The target is a NUDIX hydrolase from Halosimplex, or possibly one domain of it: MTDEETRADRKERYHRVLRTVALNTGGAQHPGCRPYQIRLILCAHANLPVDGVERSVRAAVENDDLYRWTDGEGRERLTLATKPDLRGVAVYWAERGDQQRLESANRAIREVREDTGLPGKR

The starting design is a minibinder of 92 residues: SDPAQEFMIALKKNVDPKLSAAGKARLDRVLDRVQDRVDADPAAFPRAGARALGRAEELLGGTSRDWERFRARQLARFGLDPAGENEYDPDD

Predicted complex (target, then binder):
Amino acid sequence: MTDEETRADRKERYHRVLRTVALNTGGAQHPGCRPYQIRLILCAHANLPVDGVERSVRAAVENDDLYRWTDGEGRERLTLATKPDLRGVAVYWAERGDQQRLESANRAIREVREDTGLPGKR
Amino acid sequence: SDPAQEFMIALKKNVDPKLSAAGKARLDRVLDRVQDRVDADPAAFPRAGARALGRAEELLGGTSRDWERFRARQLARFGLDPAGENEYDPDD
């Protein structure tokens, strides 16, 4: 066991991160979560260690399970890499008239993987 | 070991259970403002954190013995600047 954390613990934390992003995404008006918000929710409510949550977020971005983008106010956002949630990002940019960022969101939608591991695949 | 992050966790953990849904949303905006100020200038954290304590106290409807103990602990633990509690913030 890697010190005090098992493989099962890491898997559970990873899924909690993805679910937290999905549950706190509200369409085009809230198309993604700020990374600090994910940490606050999981650390304050589930008592997970901060650095563990940070590692799971980084892994999720590296695995393309989370889409990282910068919103119109310069804030970093994370959105679950599913077509429904990424369409919220596309609508966000369409409403702002930003064709270049809209095209980037549409590309991310086309690149969504068909695997079965992500929450919100209904 | 980011002190602003640890402060925001402590504040949310203590205050969220005591708030209505509308109060929780207001606390989230308070925390968003702390994060924005720290992103712009990490040196702003001592004043921004103290201001967040003042806003949380207002959301709770005032003070209590338990709140004063918690507030005092956060001021000491995170080196917050009490002068920030009533600081004017035009972006708030």

The target's site is mostly helical, comprising Tyr36, Gln37, Arg39, Leu40, Ile41, Cys43, Ala44 and Val50, with Arg34 and Asn47 in loops and Arg75 on a strand. The binder's first helix lies across the area around Leu40 and Ala44, while its second brings acidic side chains to Arg34 and Arg75.

Every structure and binding change here is a computer prediction, not a laboratory observation. Each step makes a substitution in the template, meaning the best design so far.

Does p.Met8Lys make this design a weaker binder?

Result: Yes, it is predicted to be weaker. In the template, Met8 of the first helix rests against the target's Tyr36 and Leu40. The lysine variant cannot be placed reliably on the target, so its contacts are unknown. A charged tip probably suits this hydrophobic spot less well than methionine does.

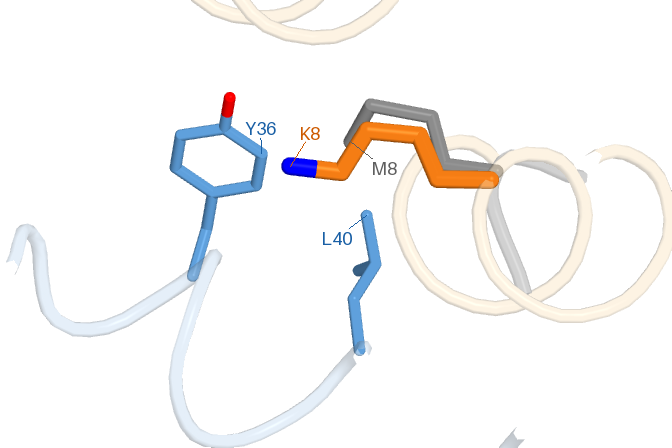
The p.Met8Lys variant laid onto the template's pose near target Tyr36 and Leu40, with the old side chain gray, the new one orange and target residues blue. These views use one predicted model apiece and draw its polar contacts as dashes; the text follows the consensus of the predictions, so the two can differ.

Is p.Gln5Met bad news for binding?

Result: No, in the prediction it is very good news, and the variant becomes the template. Gln5, in the first helix, hydrogen-bonds to the target's Arg39 and lies against that residue and Val50. Methionine gives up the hydrogen bond and nestles against Tyr36, Arg39 and Leu40, while binder Lys12 gains contact with target His45. Covering nonpolar surface seems to be worth more here than an exposed hydrogen bond.

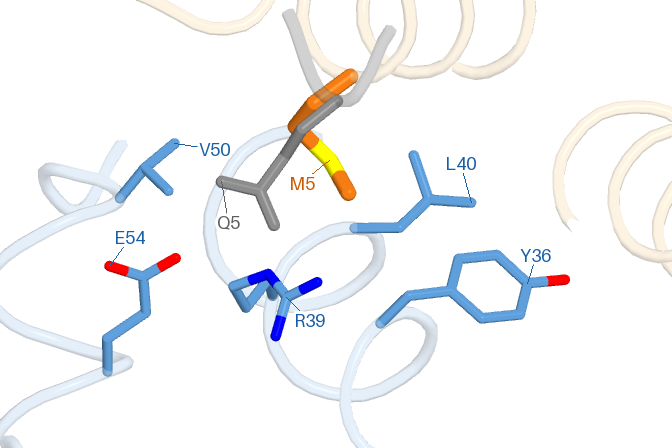
The p.Gln5Met substitution beside target Tyr36, Arg39, Leu40, Val50 and Glu54.

How should p.Gln35Asn rank against the template?

Result: Far below it in predicted binding. Both amides touch the target's Tyr36 from the second helix, but in the variant binder Met5 loses Leu40, Asp16 stops leaning on His45, and Asp32 loses its salt bridge to Arg34. Asparagine is shorter and less favorable in helices, which may disturb how the binder sits.

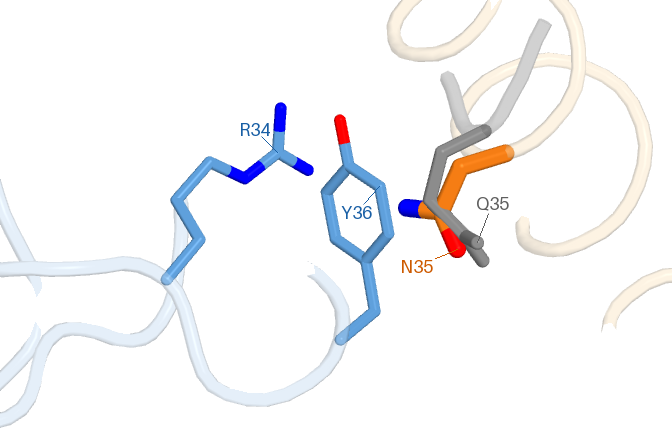
The p.Gln35Asn substitution with target Arg34 and Tyr36.

Does p.Met5Asp affect how the binder holds the target?

Result: It seems to: computed binding weakens greatly. Met5 covers the target's Tyr36, Arg39 and Leu40, whereas the aspartate variant has no dependable pose. Although Arg39 might look like a partner for an acid, a short, charged side chain presumably cannot replace that nonpolar cover.

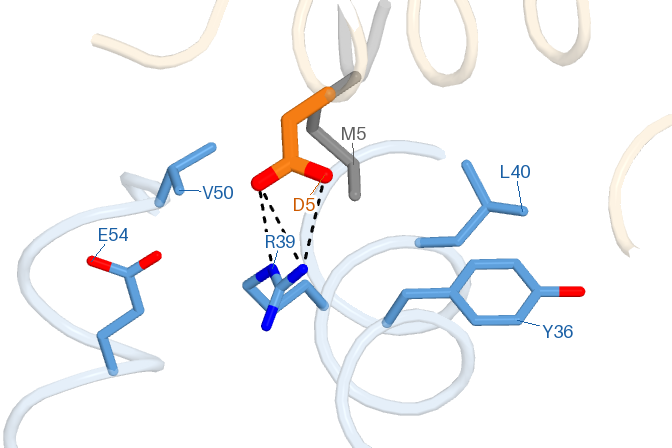
The p.Met5Asp substitution among target Tyr36, Arg39, Leu40, Val50 and Glu54.

Is the binder weaker with p.Ile9Glu?

Result: Yes, it is expected to be much weaker. From the first helix, Ile9 fits against the target's Leu40, Cys43 and Ala44. With glutamate, no trustworthy arrangement of the complex emerges. The likely cost is stripping water from a carboxylate where no positive partner awaits it.

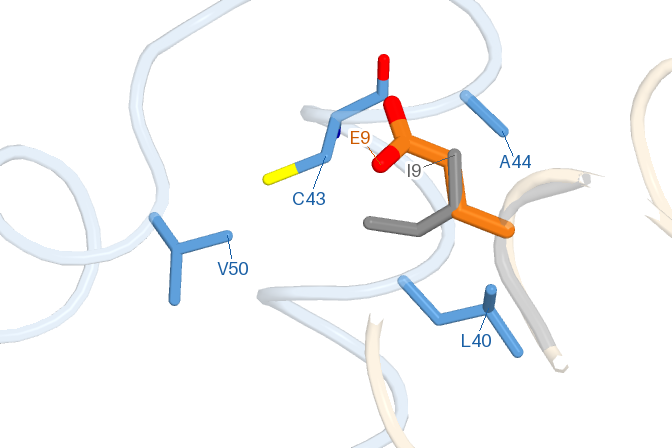
The p.Ile9Glu variant laid onto the template's pose near target Leu40, Cys43, Ala44 and Val50.

Would p.Asp36Glu be bad news for the interaction?

Result: Yes, very bad news, as modelled. The binder's Asp36, in the second helix, forms salt bridges with the target's Arg34 and Arg75. Glutamate keeps the charge, yet the variant's position on the target becomes uncertain. This suggests that reach matters too, with an extra methylene carrying the carboxylate out of place.

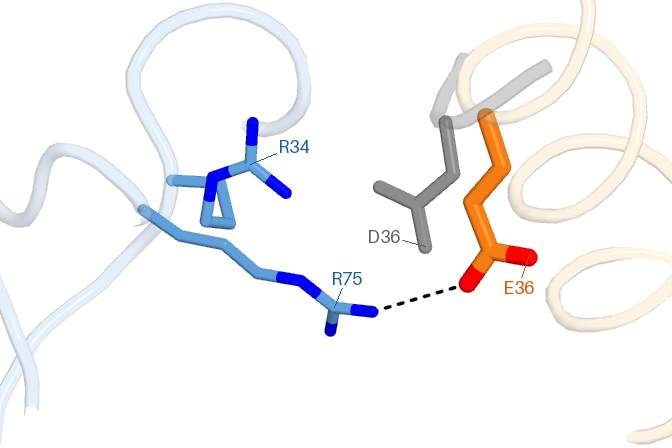
The p.Asp36Glu substitution with target Arg34 and Arg75.

Where does p.Asp36His stand relative to the template?

Result: Its predicted binding falls far below. The aspartate that pairs with target Arg34 and Arg75 becomes a bulkier, mostly neutral ring, and no convincing pose is found. Histidine probably offers neither the charge nor the shape that these arginines favor.

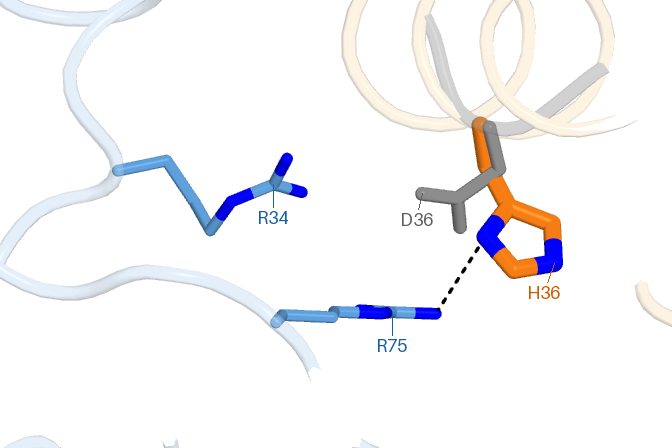
The p.Asp36His substitution next to target Arg34 and Arg75.

Does p.Asp16Tyr make a difference to binding?

Result: Apparently so: modelled binding drops sharply. Asp16, in the first helix, touches and hydrogen-bonds to the target's His45, while tyrosine finds no lasting partner. Binder Met5 gains Val50, but Met8 and Ile9 both lose Leu40. The large ring may shift the helix, and the lost hydrophobic packing could matter more than His45 itself.

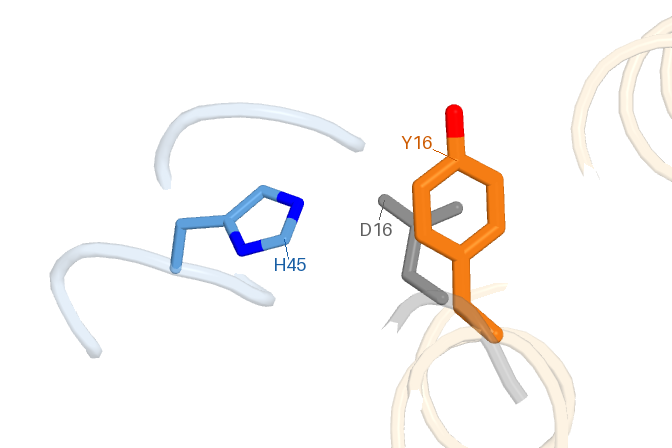
The p.Asp16Tyr substitution near target His45.

Does p.Asp32Trp leave us with a weaker binder?

Result: Yes, weaker by prediction. Asp32, in the second helix, makes a salt bridge to the target's Arg34 and both touches and hydrogen-bonds to Tyr36. Tryptophan retains the backbone hydrogen bond to Tyr36 and lies against Arg34, Gln37 and Arg75, while binder Asp16 stops resting on His45. The added surface apparently fails to repay the lost charge pairing and side-chain hydrogen bonding.

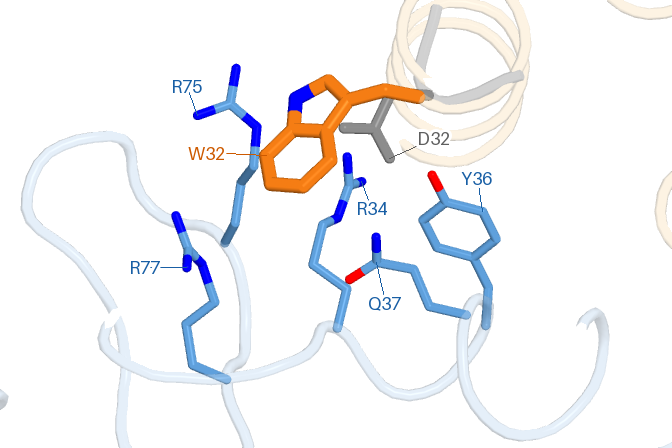
The p.Asp32Trp substitution among target Arg34, Tyr36, Gln37, Arg75 and Arg77.

Is p.Ile9Leu unwelcome news for binding?

Result: Yes, and the predicted loss is large. Leucine still meets the target's Leu40 and Ala44 but misses Cys43. Farther along the helix, binder Lys12 loses contact with His45, and the hydrogen bonds from Lys13 to Asn47 and Asp16 to His45 disappear. Since leucine and isoleucine are isomers, the inference is that branching matters here as well as hydrophobicity.

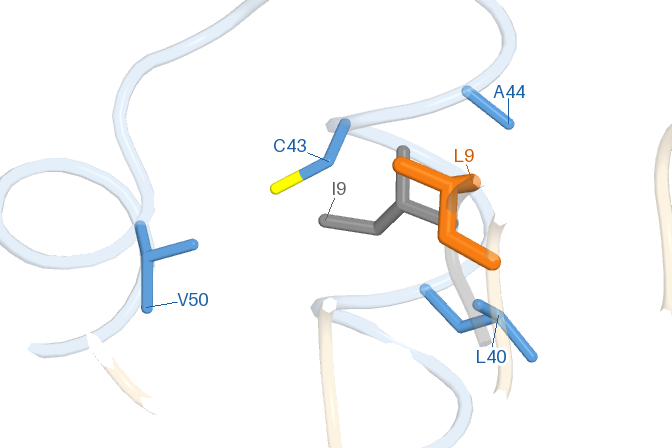
The p.Ile9Leu substitution facing target Leu40, Cys43, Ala44 and Val50.

How does p.Leu27Phe rank beside the template?

Result: Above it in predicted binding, so this variant is the new template. Position 27 is in the second helix, and neither leucine nor phenylalanine keeps in touch with the target. Binder Asp16 even loses its contacts with target His45. The contacts do not explain the gain, though the ring might improve packing within the binder.

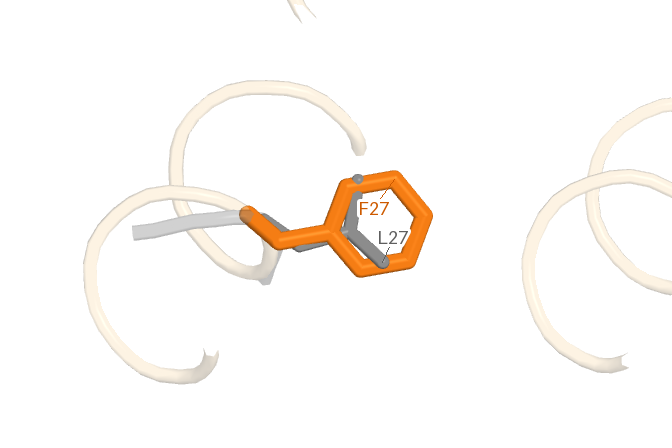
The p.Leu27Phe substitution, with no target residue close enough to be drawn.

Does p.Asp36Asn change how well the design binds?

Result: It appears to: computed binding weakens. The salt bridges to target Arg34 and Arg75 give way to a hydrogen bond with Arg34. Binder Asp16 regains its hydrogen bond to His45, while Asp32 loses its own to Gln37. Asparagine has nearly aspartate's shape, so the missing charge is the likeliest cause.

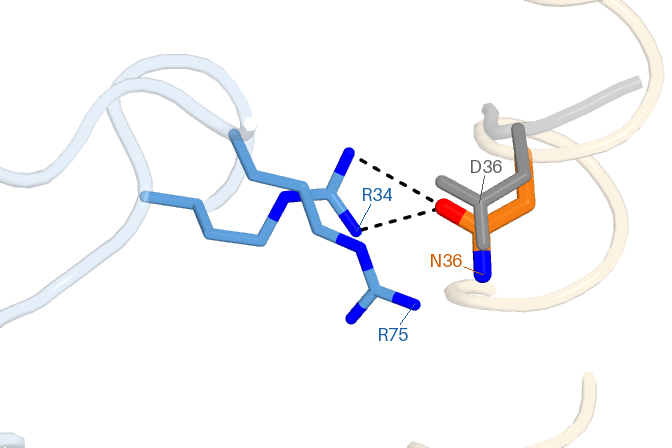
The p.Asp36Asn substitution beside target Arg34 and Arg75.

Will p.Gln35Ile make the binder weaker?

Result: Yes, a weaker binder is predicted. Isoleucine touches the target's Tyr36, as glutamine does, and binder Asp16 recovers its contacts with His45. However, Asp32 loses its hydrogen bond to Gln37, and Asp39 its salt bridge to Arg34. As with asparagine, changing this position seems to unsettle the neighboring acids even though the tyrosine contact survives.

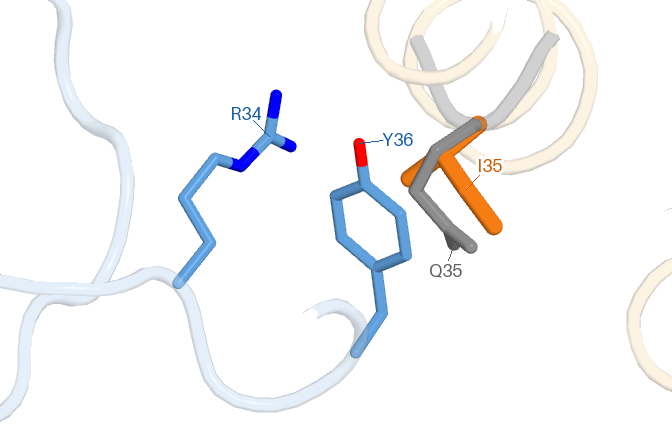
The p.Gln35Ile substitution near target Arg34 and Tyr36.

Does p.Asp36Val spell trouble for binding?

Result: Yes, serious trouble, according to the prediction. Valine cannot form the salt bridges to target Arg34 and Arg75, and merely grazes the latter. Binder Asp16 regains a hydrogen bond to His45, but Met8 loses Tyr36 and Leu40, and Ile9 also loses Leu40. The aspartate may therefore help hold both helices in position.

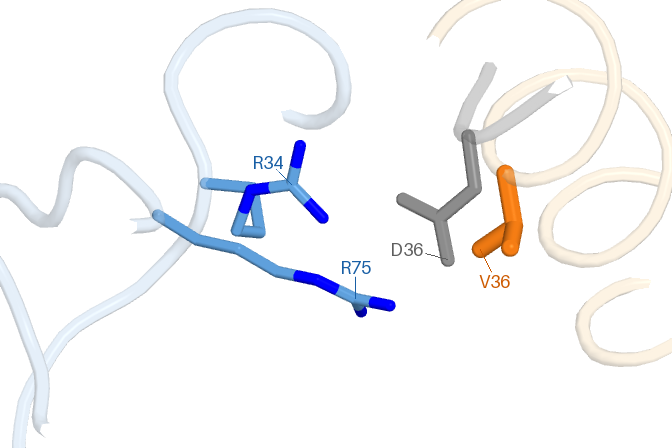
The p.Asp36Val substitution facing target Arg34 and Arg75.

Where should we place p.Lys13Glu against the template?

Result: Below it, in computed binding. Lys13, in the first helix, lies on the target's Ala44 and hydrogen-bonds to Asn47. Glutamate preserves only the Ala44 contact. Lysine's length and hydrogen-donating tip plausibly suit the reach to this loop better.

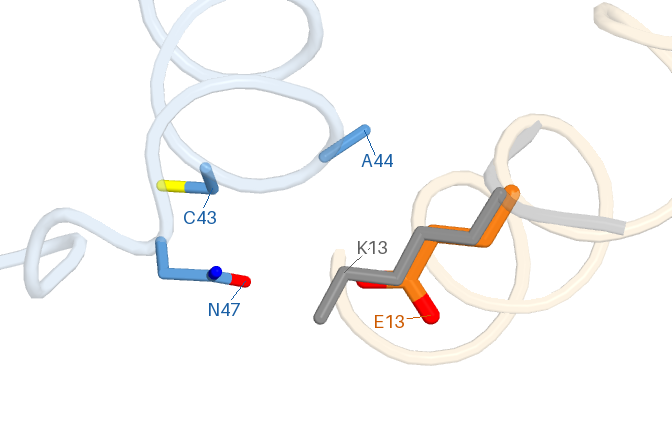
The p.Lys13Glu substitution with target Cys43, Ala44 and Asn47.

Does p.Ile9Lys have an effect on binding?

Result: It seems to: expected binding falls steeply. Isoleucine's fit against target Leu40, Cys43 and Ala44 gives way to a complex too uncertain to interpret. Taken with the glutamate variant, this suggests that the patch tolerates neither sign of charge.

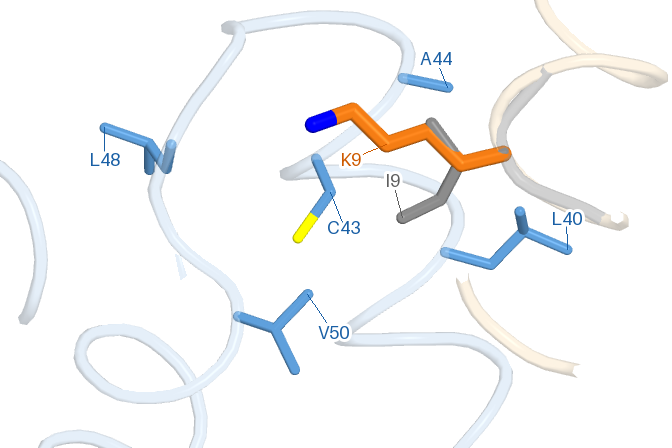
The p.Ile9Lys variant laid onto the template's pose near target Leu40, Cys43, Ala44, Leu48 and Val50.

Does the design bind more weakly with p.Ile9Asn?

Result: Yes, much more weakly in the prediction. This variant has no reliable pose from which to read contacts. Asparagine is neutral, but its small polar amide is probably a poor replacement for isoleucine against the target's Leu40, Cys43 and Ala44.

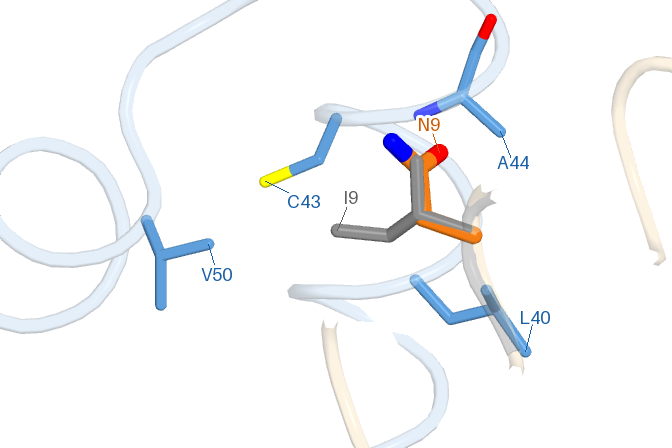
The p.Ile9Asn variant laid onto the template's pose beside target Leu40, Cys43, Ala44 and Val50.

Is p.Ile9Phe bad news for this interface?

Result: Yes, predicted binding suffers greatly. Like leucine, phenylalanine keeps the target's Leu40 and Ala44 but loses Cys43. Binder Lys12 also comes away from Leu40 and Ala44, and Lys13 loses its hydrogen bond to Asn47. The ring may be too bulky to let the helix lie close.

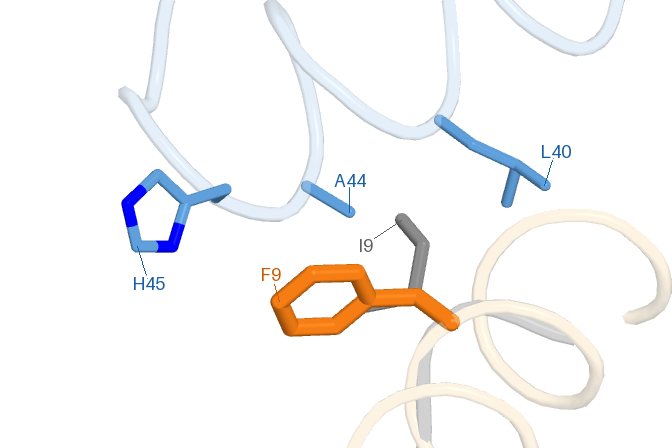
The p.Ile9Phe substitution near target Leu40, Ala44 and His45, with the old binder laid onto the new pose.

The best design overall carries p.Gln5Met/p.Leu27Phe. It is predicted to bind far better than the starting design, and its interface is modelled with confidence.

Its sequence is: SDPAMEFMIALKKNVDPKLSAAGKARFDRVLDRVQDRVDADPAAFPRAGARALGRAEELLGGTSRDWERFRARQLARFGLDPAGENEYDPDD

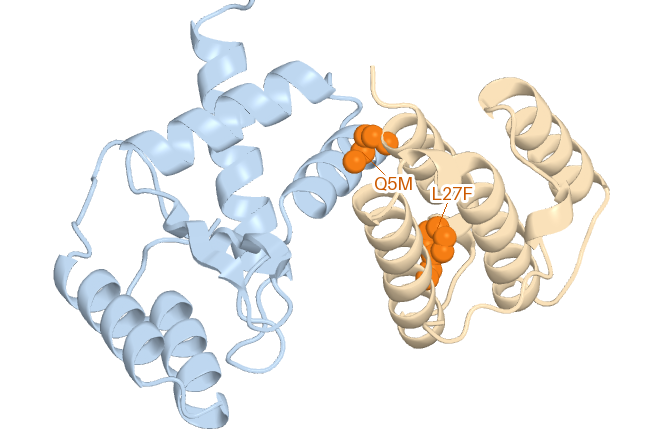
The whole final complex, with the target pale blue, the binder pale orange and the side chains that differ from the start as orange spheres.

So what does this target want from a binder? On the first helix, the predictions favor well-fitted nonpolar side chains: Met5 over the target's Tyr36, Arg39, Leu40 and Val50, Met8 over Tyr36 and Leu40, and Ile9 over Leu40, Cys43 and Ala44. Binder Lys13 adds a hydrogen bond to Asn47. Lys12 and the second helix's Leu31 also cover target Leu40, though neither is varied here.

On the second helix, the predictions favor short acids: Asp36 pairing with the target's Arg34 and Arg75, and Asp32 engaging Arg34, Tyr36 and Gln37, with the untested Asp39 also pairing with Arg34. They prefer binder Gln35 against the target's tyrosine and, away from the interface, Phe27.

The changes to avoid, by these predictions, are the charged replacements tried at binder positions 5, 8, 9 and 13, large rings at 16 and 32, and asparagine or isoleucine at 35. Positions 9 and 36 look especially exacting, since even leucine for isoleucine or glutamate for aspartate brings a large loss in computed binding.